Changing a nanobody against an MGMT family protein

The target is an MGMT family protein from Candidatus Saccharibacteria: MVNNGNLQQAVYKLMSILPAEKVTTYGDLAVMAGSPGAARIVGGIAHSGPEELPWHRLVNVQGGLAIGYPGGQDAQRQLLAHDGIDCDNQYRVCDFATRRWRPKL

The starting nanobody, numbered sequentially along its chain, is: QVQLAESGGGLVQPGGSLRLSCSASGGSLAFAALGWYRQAPGKQRELVASIGGSINGRTNYADSVKGRFTISRDNVEKRVYLEMNNLKPEDTAVYYCNAFQYRGDYWGQGTQVTVSS

A model of the two together, with the target as the first chain:
């Protein structure tokens, strides 16, 4: 399967099917989209991505919220809370290991 | 851009009921948190009810409306509703629809609800 020029489409698709109450990471998306090691590129895709996709559920490998999130980390935390996903006082997703999307192969 | 429009306001007697509706155009709200806020004359705008975008998203209600008001959403029709029962004069306010998502915080123009005998 060829992912050249289609990384953005794959990332958008993955975000659209992200299960309820789950989060994902930049690296995990890169791997699932067929471009392991492209986490920085995935970050750029998210930054300019369509506002209707659930980019608030995209976190780092420690479950940490994005420093540059539009409206700040509090805005990201609030939207996650509406989804039933709580974060601690250090802006990390609570129970991250369980929340982290791990699709079966 | 998302545009929101409220409807269903009006004049109603105490103890009566109303159903507010909010429709969206110009975008998707599938993952947005949706809400109703109200503002009475001379008061700050306050949260009435909110509902999250996920299947198991949280609902929240102001203490003053719990048990009387119910928020719901219809993602197919891109609408959010507020069922208001057992209305009281203190529920008189302009009610605003809100959609909150990545980069977007959208508000309608408001609909007047007046509860008076």
């Amino acid at each position: 399967m060829v992912n050249n020029g289609n990384l953005q489409q794959a990332v958008y698709k993955l975000m659209s099917i992200l299960p309820a109450e789950k989060v994902t990471t930049y690296g995990d998306l890169a791997v699932m989209a067929g471009s392991p090691g492209a986490a920085r590129i995935v970050g750029g895709i998210a930054h300019s991505g369509p506002e209707e996709l659930p980019w608030h559920r995209l976190v780092n490998v420690q479950g940490g919220l994005a420093i540059g999130y539009p409206g700040g980390q509090d805005a990201q935390r609030q939207l996650l809370a509406h989804d039933g996903i709580d974060c601690d006082n250090q802006y990390r997703v609570c129970d991250f290991a369980t929340r982290r999307w791990r699709p079966k192969l | 851009q998302v545009q929101l429009a409220e409807s269903g306001g009006g004049l109603v007697q105490p103890g009566g009921s109303l159903r507010l509706s909010c429709s969206a155009s110009g975008g998707s709200l599938a993952f947005a948190a949706l809400g109703w806020y109200r503002q009475a004359p001379g008061k700050q705008r306050e949260l009435v009810a909110s509902i999250g975008g996920s299947i198991n998203g949280r609902t929240n209600y102001a203490d003053s409306v719990k048990g009387r008001f119910t928020i719901s959403r219809d993602n197919v029709e891109k609408r959010v509703y507020l069922e208001m029962n057992n209305l009281k004069p203190e529920d008189t306010a302009v009610y605003y629809c809100n959609a909150f998502q990545y980069r977007g915080d959208y508000w309608g123009q408001g609909t007047q609800v007046t509860v008076s005998s």

All structures here are computed, and every effect on binding is a prediction from an interface score, with no experiment behind it.

The first variant, S54->T/R58->L in the binder's CDR2, ranks worse than the start. R58 forms a salt bridge with target D86 and a hydrogen bond to the backbone of target A81. Leucine can make neither, though it keeps the backbone bond to H82 and the contact with G84. Position 54 meanwhile shifts from target D83 to A20. The lost arginine bonds are the likelier cost.

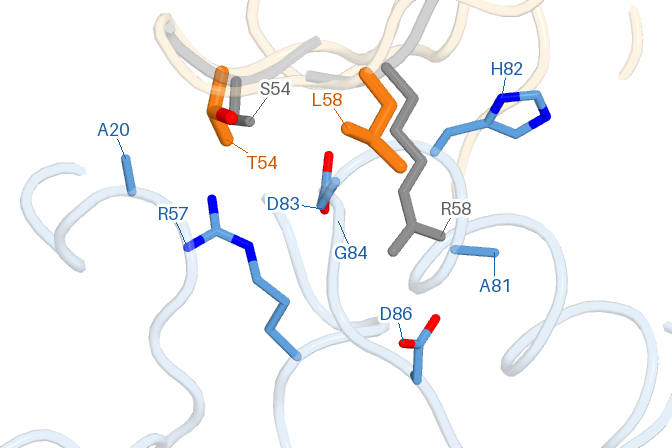
R58->L and S54->T near target A20, A81, D83 and D86, with old side chains gray, new ones orange and target residues blue. Dashes in these pictures mark polar contacts in a single prediction; some don't hold up in repeat predictions, and the text doesn't count them.

G57->N/Y102->A/R103->F ranks far worse than the start and yields no reliable binding pose. In CDR3, Y102 normally lies against target E51, W55, Y69 and P70 while hydrogen bonding to the backbone of A46 and H47. R103 bonds to the target backbone at H47 and G49. Neither replacement side chain can hydrogen bond, which may explain the result, though the CDR2 glycine is lost too.

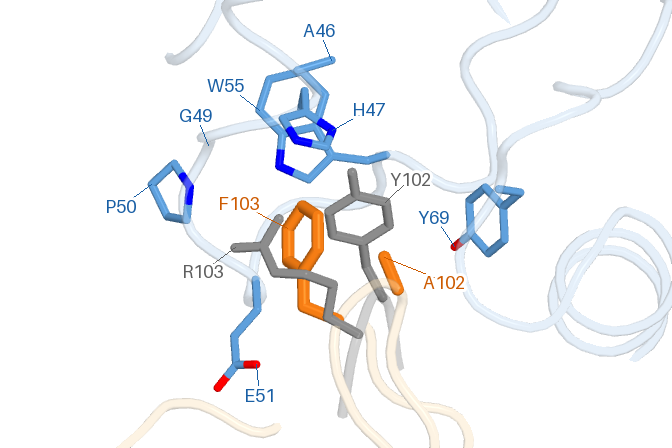
Y102->A and R103->F with target A46, H47, G49, W55 and Y69.

F31->Y, in CDR1, is superior by the score. The phenylalanine rests on target P54. Tyrosine keeps that contact, extends along the same loop to E52 and L53, and hydrogen bonds to the backbone of target S16. This spot seems to suit an aromatic ring with a polar tip. The variant becomes the best design so far, and Y31 is carried forward.

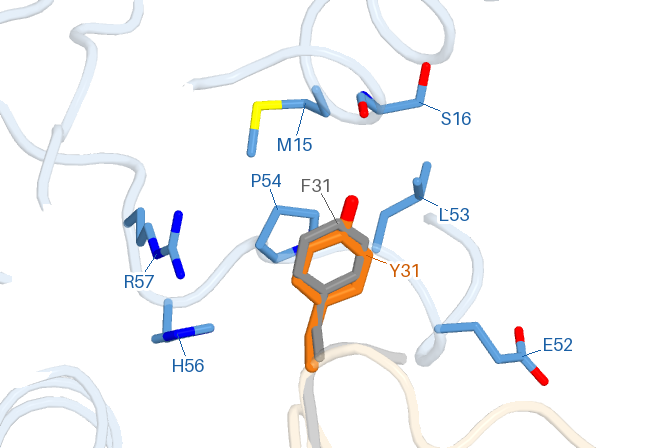
F31->Y beside target S16, E52, L53 and P54.

With G27->F/R58->S, the design ranks far worse, and the complex cannot be placed with confidence. G27 in CDR1 only grazes target E52, and phenylalanine adds bulk there. Serine is too short and lacks the charge to replace R58 against target A81 and D86. Either change could be responsible.

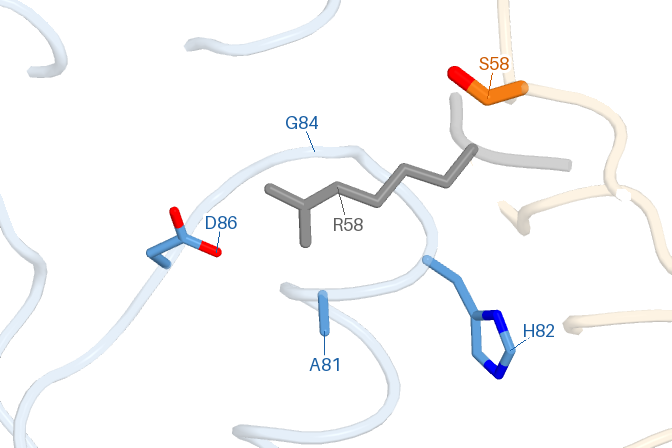
R58->S with target A81, H82, G84 and D86.

S54->T alone ranks about level with the best design so far and is not kept. Serine now sits against target A20, whereas threonine leans on D83. Binder N56 picks up target E21, and Y31 slips off E52. The extra methyl group appears tolerated, which points to R58->L as the costly part of the first variant.

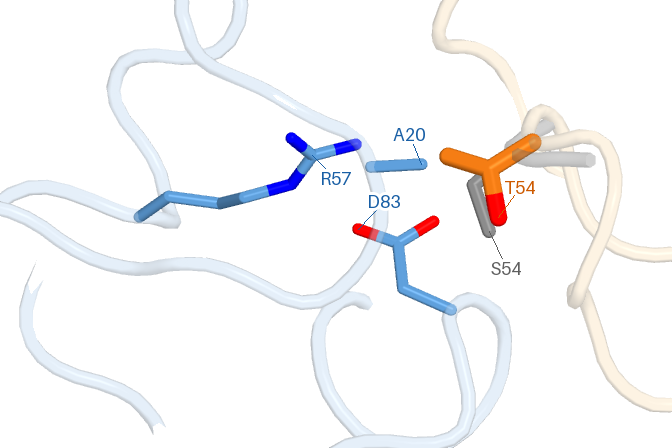
S54->T near target A20, R57 and D83.

S28->G/Q101->R ranks better. In CDR3, Q101 hydrogen bonds to target E51, while arginine lies against both E51 and E52 and forms salt bridges with them, a natural match for an acidic loop. In CDR1, G28 replaces serine's packing on E52 with a backbone hydrogen bond. Some contacts go: Y31 loses its bond to target S16, N56 a bond to E21, and Y106 its packing on E51. The credit cannot be divided between the changes, and both join Y31 in the best design so far.

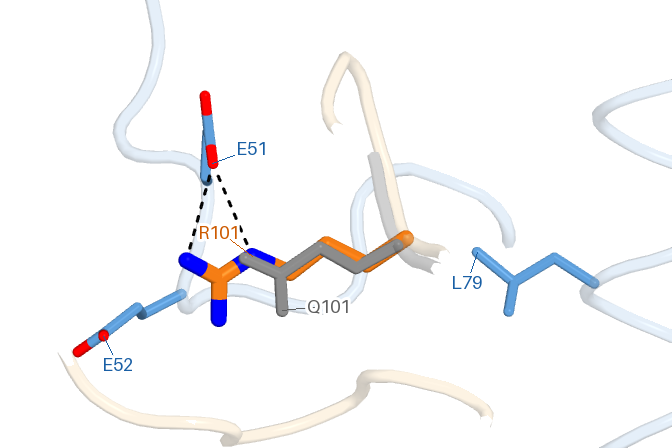
Q101->R with target E51, E52 and L79.

The variant Y31->R/N56->M/R103->W is far inferior by the score, with no dependable pose. It removes the ring lying along target E52, L53 and P54, and puts a rigid tryptophan where R103 bonds to the backbone of target H47 and G49. N56 in CDR2 has little contact to lose, so the other changes are the stronger suspects.

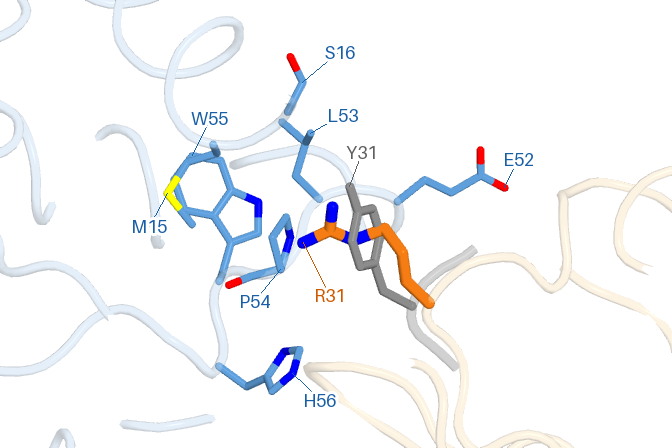
Y31->R, laid onto the earlier design's pose, near target E52, L53 and P54.

G28->R/G52->D/R103->M also ranks far worse and leaves the docking uncertain. Methionine has much of arginine's length but none of its side-chain hydrogen bond donors for the target backbone. Both glycines gain side chains as well, G28 where its backbone bonds to target E52, and G52 in CDR2 at the edge of target H82. Lost bonds, crowding or altered loop shapes could each contribute.

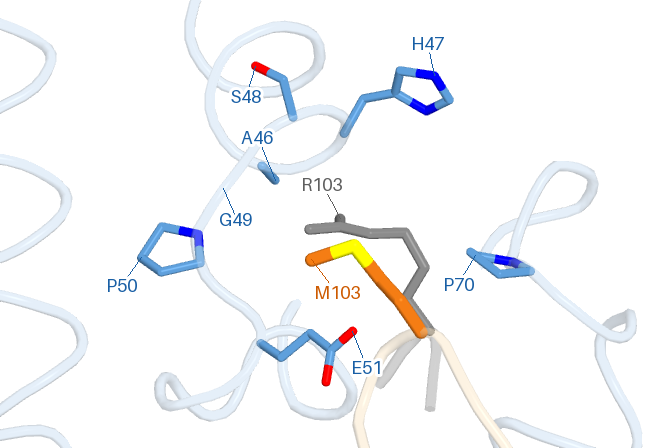
R103->M, laid onto the earlier design's pose, with target H47, G49, E51 and P70.

For S54->K/F100->D, the ranking is far worse, and no trustworthy complex emerges. F100 in CDR3 packs against A75, Q78 and L79 on a target helix. A short, charged aspartate is probably a poor match for this largely nonpolar patch. Lysine also replaces a small serine, which in the best design so far hydrogen bonds to the backbone of target D83.

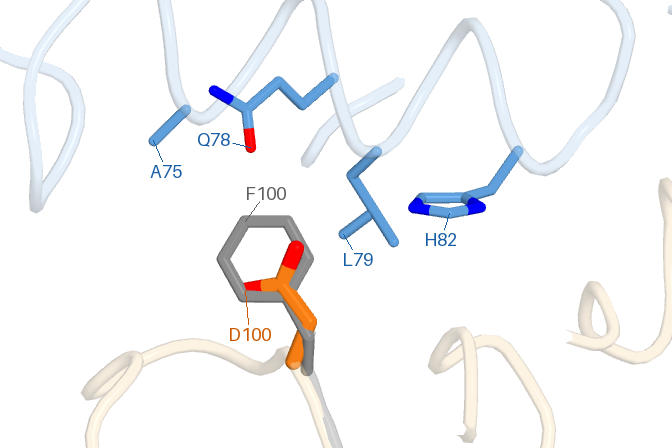
F100->D, laid onto the earlier design's pose, facing target A75, Q78, L79 and H82.

S50->N, in CDR2, ranks worse. Serine only brushes target H82, while the larger asparagine packs against it, and binder F100 loses contact with Q78 on the same helix. The added bulk may nudge that helix away from a better fit with CDR3.

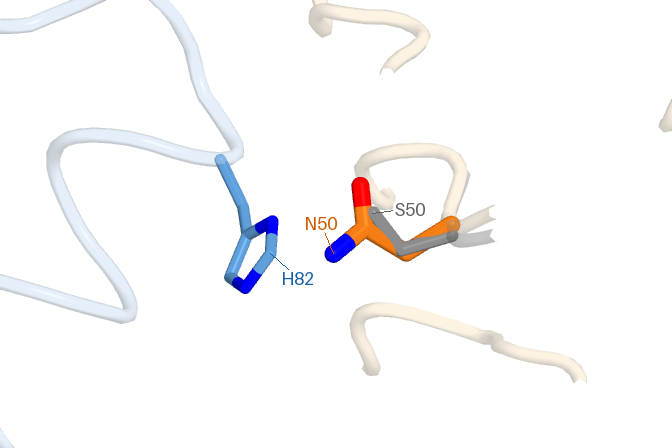
S50->N next to target H82.

Y106->A leaves the design far inferior by the score. This CDR3 tyrosine hydrogen bonds to target E51, and alanine makes no lasting contact. The effects spread: R101 loses its packing on E51 and its salt bridge with E52, and Y102 loses its bond to the backbone of H47, although F100 gains target H82. Y106 therefore seems to help hold the whole loop in position.

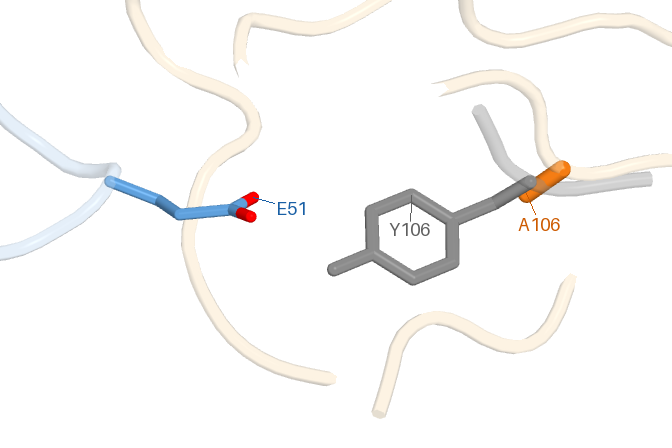
Y106->A with target E51.

A30->Y/Y102->V/R103->L ranks far worse, without a credible pose. Valine is too small to cover target W55, Y69 and P70 as Y102 does, and neither it nor leucine can replace the side-chain bonds to the target backbone from A46 to G49. Nonpolar character alone seems insufficient here, though the new CDR1 ring near target E52 could also interfere.

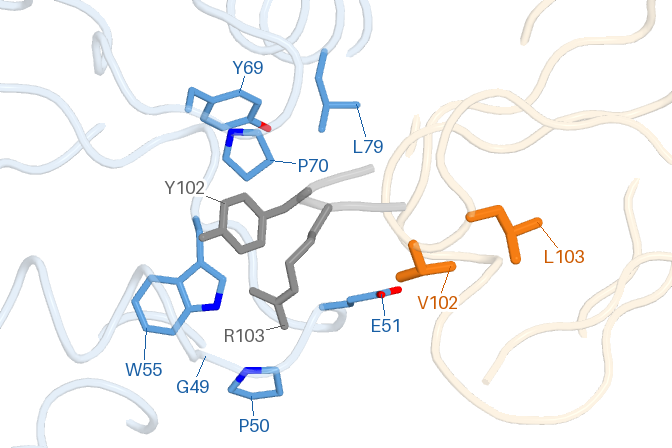
Y102->V and R103->L, laid onto the earlier design's pose, with target G49, W55, Y69 and P70.

A33->I/S54->T comes out far inferior by the score. In CDR1, A33 touches target H82, while isoleucine also reaches Q78 and L79. Binder S50 and N60 gain hydrogen bonds to H82, and T54 stays on target D83 without serine's bond to its backbone. Since S54->T alone made little difference earlier, suspicion falls on isoleucine, although these mostly added contacts do not explain the drop.

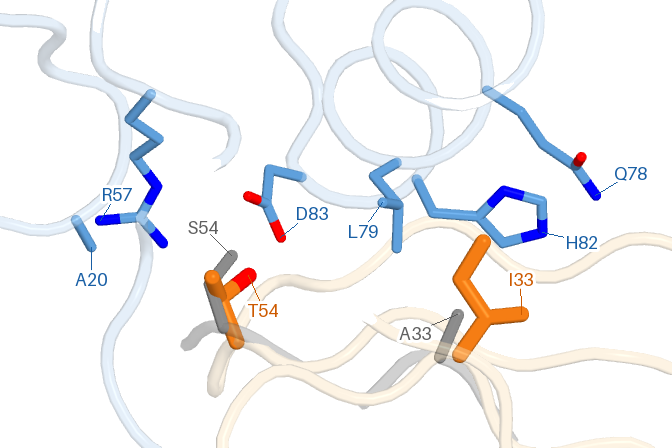
A33->I and S54->T with target Q78, L79, H82 and D83.

The single change G57->Q ranks far worse. This CDR2 glycine scarcely meets target H82 and D83, and glutamine finds no stable partner. Yet neighboring R58 loses its backbone bond to H82, and over in CDR1, G28 and Y31 both let go of target E52. Glycine can adopt backbone angles that other residues resist, so it may give CDR2 the shape that seats the nanobody. That would also fit the earlier variant containing G57->N.

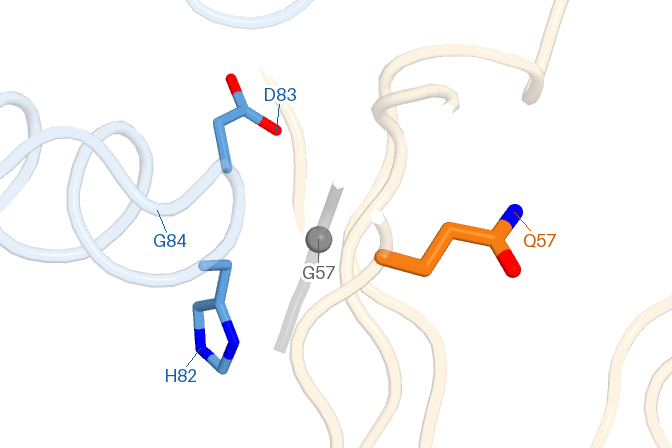
G57->Q near target H82, D83 and G84.

A33->S/N56->H/R58->Y is likewise far inferior by the score. S33 adds a hydrogen bond to target H82, the backbone of binder G53 bonds to target D83, and H56 remains peripheral. Tyrosine at 58 packs on target D83 and G84 but gives up the bonds to A81 and H82 and the salt bridge with D86. That loss plausibly outweighs the gains, in line with the other R58 replacements.

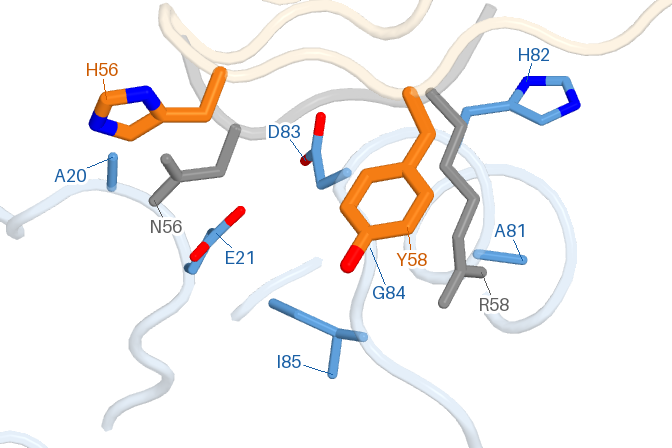
R58->Y and N56->H with target E21, A81, H82, D83 and G84.

F100->K/Y102->E ranks far worse, and the pose is again unresolved. Both CDR3 rings give way to charged side chains, one facing target A75, Q78 and L79, the other W55, Y69 and P70. Burying charges against these surfaces is probably costly, and glutamate cannot normally donate a hydrogen bond to the target backbone as tyrosine does.

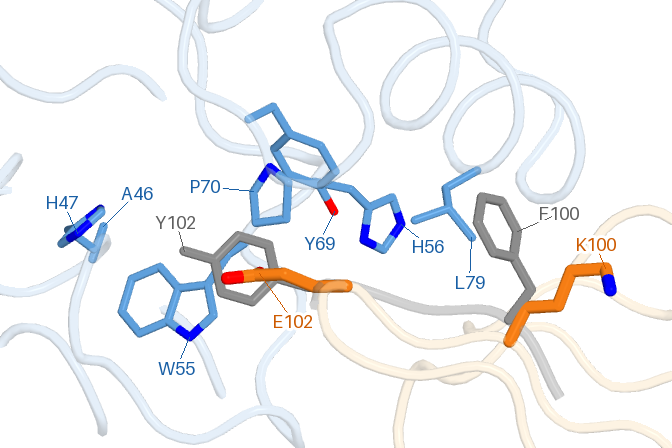
Y102->E and F100->K, laid onto the earlier design's pose, with target A46, W55, Y69, P70 and L79.

S54->T/R101->M/D105->N ranks better and becomes the best design so far. Methionine keeps the packing on target E51 but gives up E52 and the salt bridges, so those are evidently dispensable. Around it, F100 gains target H82, Y106 packs on E51 again, and the backbone of R103 bonds to E51. In exchange, Y102 loses its bond to target H47 and R103 its contact with P70. T54 moves from target D83 to A20. Position 105 in CDR3 has no steady contact before or after, though removing its negative charge may ease the approach to the acidic loop. No single change can claim the gain.

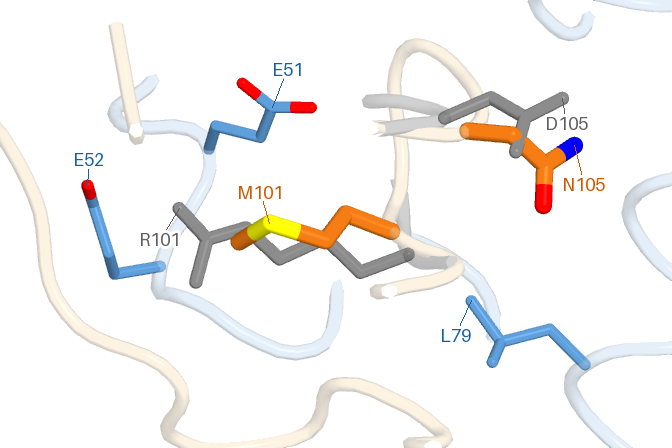
R101->M and D105->N with target E51, E52 and L79.

This variant is the best overall. It carries S28->G/F31->Y/S54->T/Q101->M/D105->N relative to the start, ranks far better than that design, and has a confidently predicted interface.

Its sequence is: QVQLAESGGGLVQPGGSLRLSCSASGGGLAYAALGWYRQAPGKQRELVASIGGTINGRTNYADSVKGRFTISRDNVEKRVYLEMNNLKPEDTAVYYCNAFMYRGNYWGQGTQVTVSS

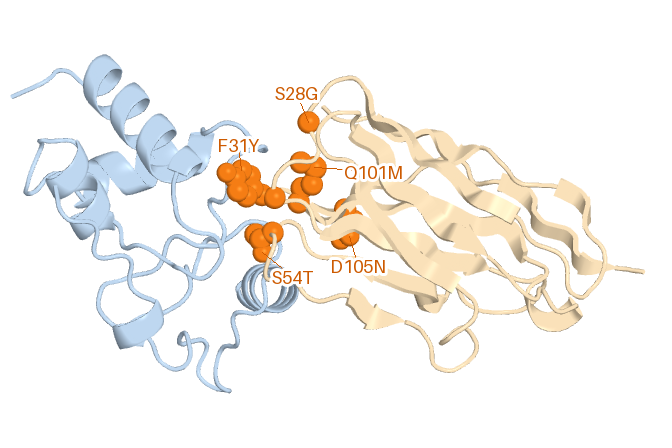
The whole final complex, with the target pale blue, the binder pale orange and side chains that differ from the start as orange spheres.

The predictions favor a binder whose CDR3 combines aromatic packing with well-placed hydrogen bonds. F100 covers the target helix from A75 to H82, Y102 lies on target W55, Y69 and P70 while bonding to the backbone of A46, and R103 bonds to the backbone of H47 and G49. Every variant replacing any of these ranks far worse, though each carries other changes too. The evidence is more direct for Y106, which bonds to target E51. Position 101 can meet that glutamate with a long side chain that need not be charged.

On either side, the predictions favor tyrosine at binder position 31, along target E52 to P54, and arginine at 58, reaching target A81 and D86. They also favor glycine at 57 and small residues near target H82, namely A33 and S50. Glycine at 28 is part of the best combination, and position 54 accepts serine or threonine.

The changes to avoid are charges in place of the CDR3 rings, loss of the hydrogen-bonding side chains at 58, 102, 103 and 106, and extra bulk beside target H82, where added contacts do not bring stronger predicted binding.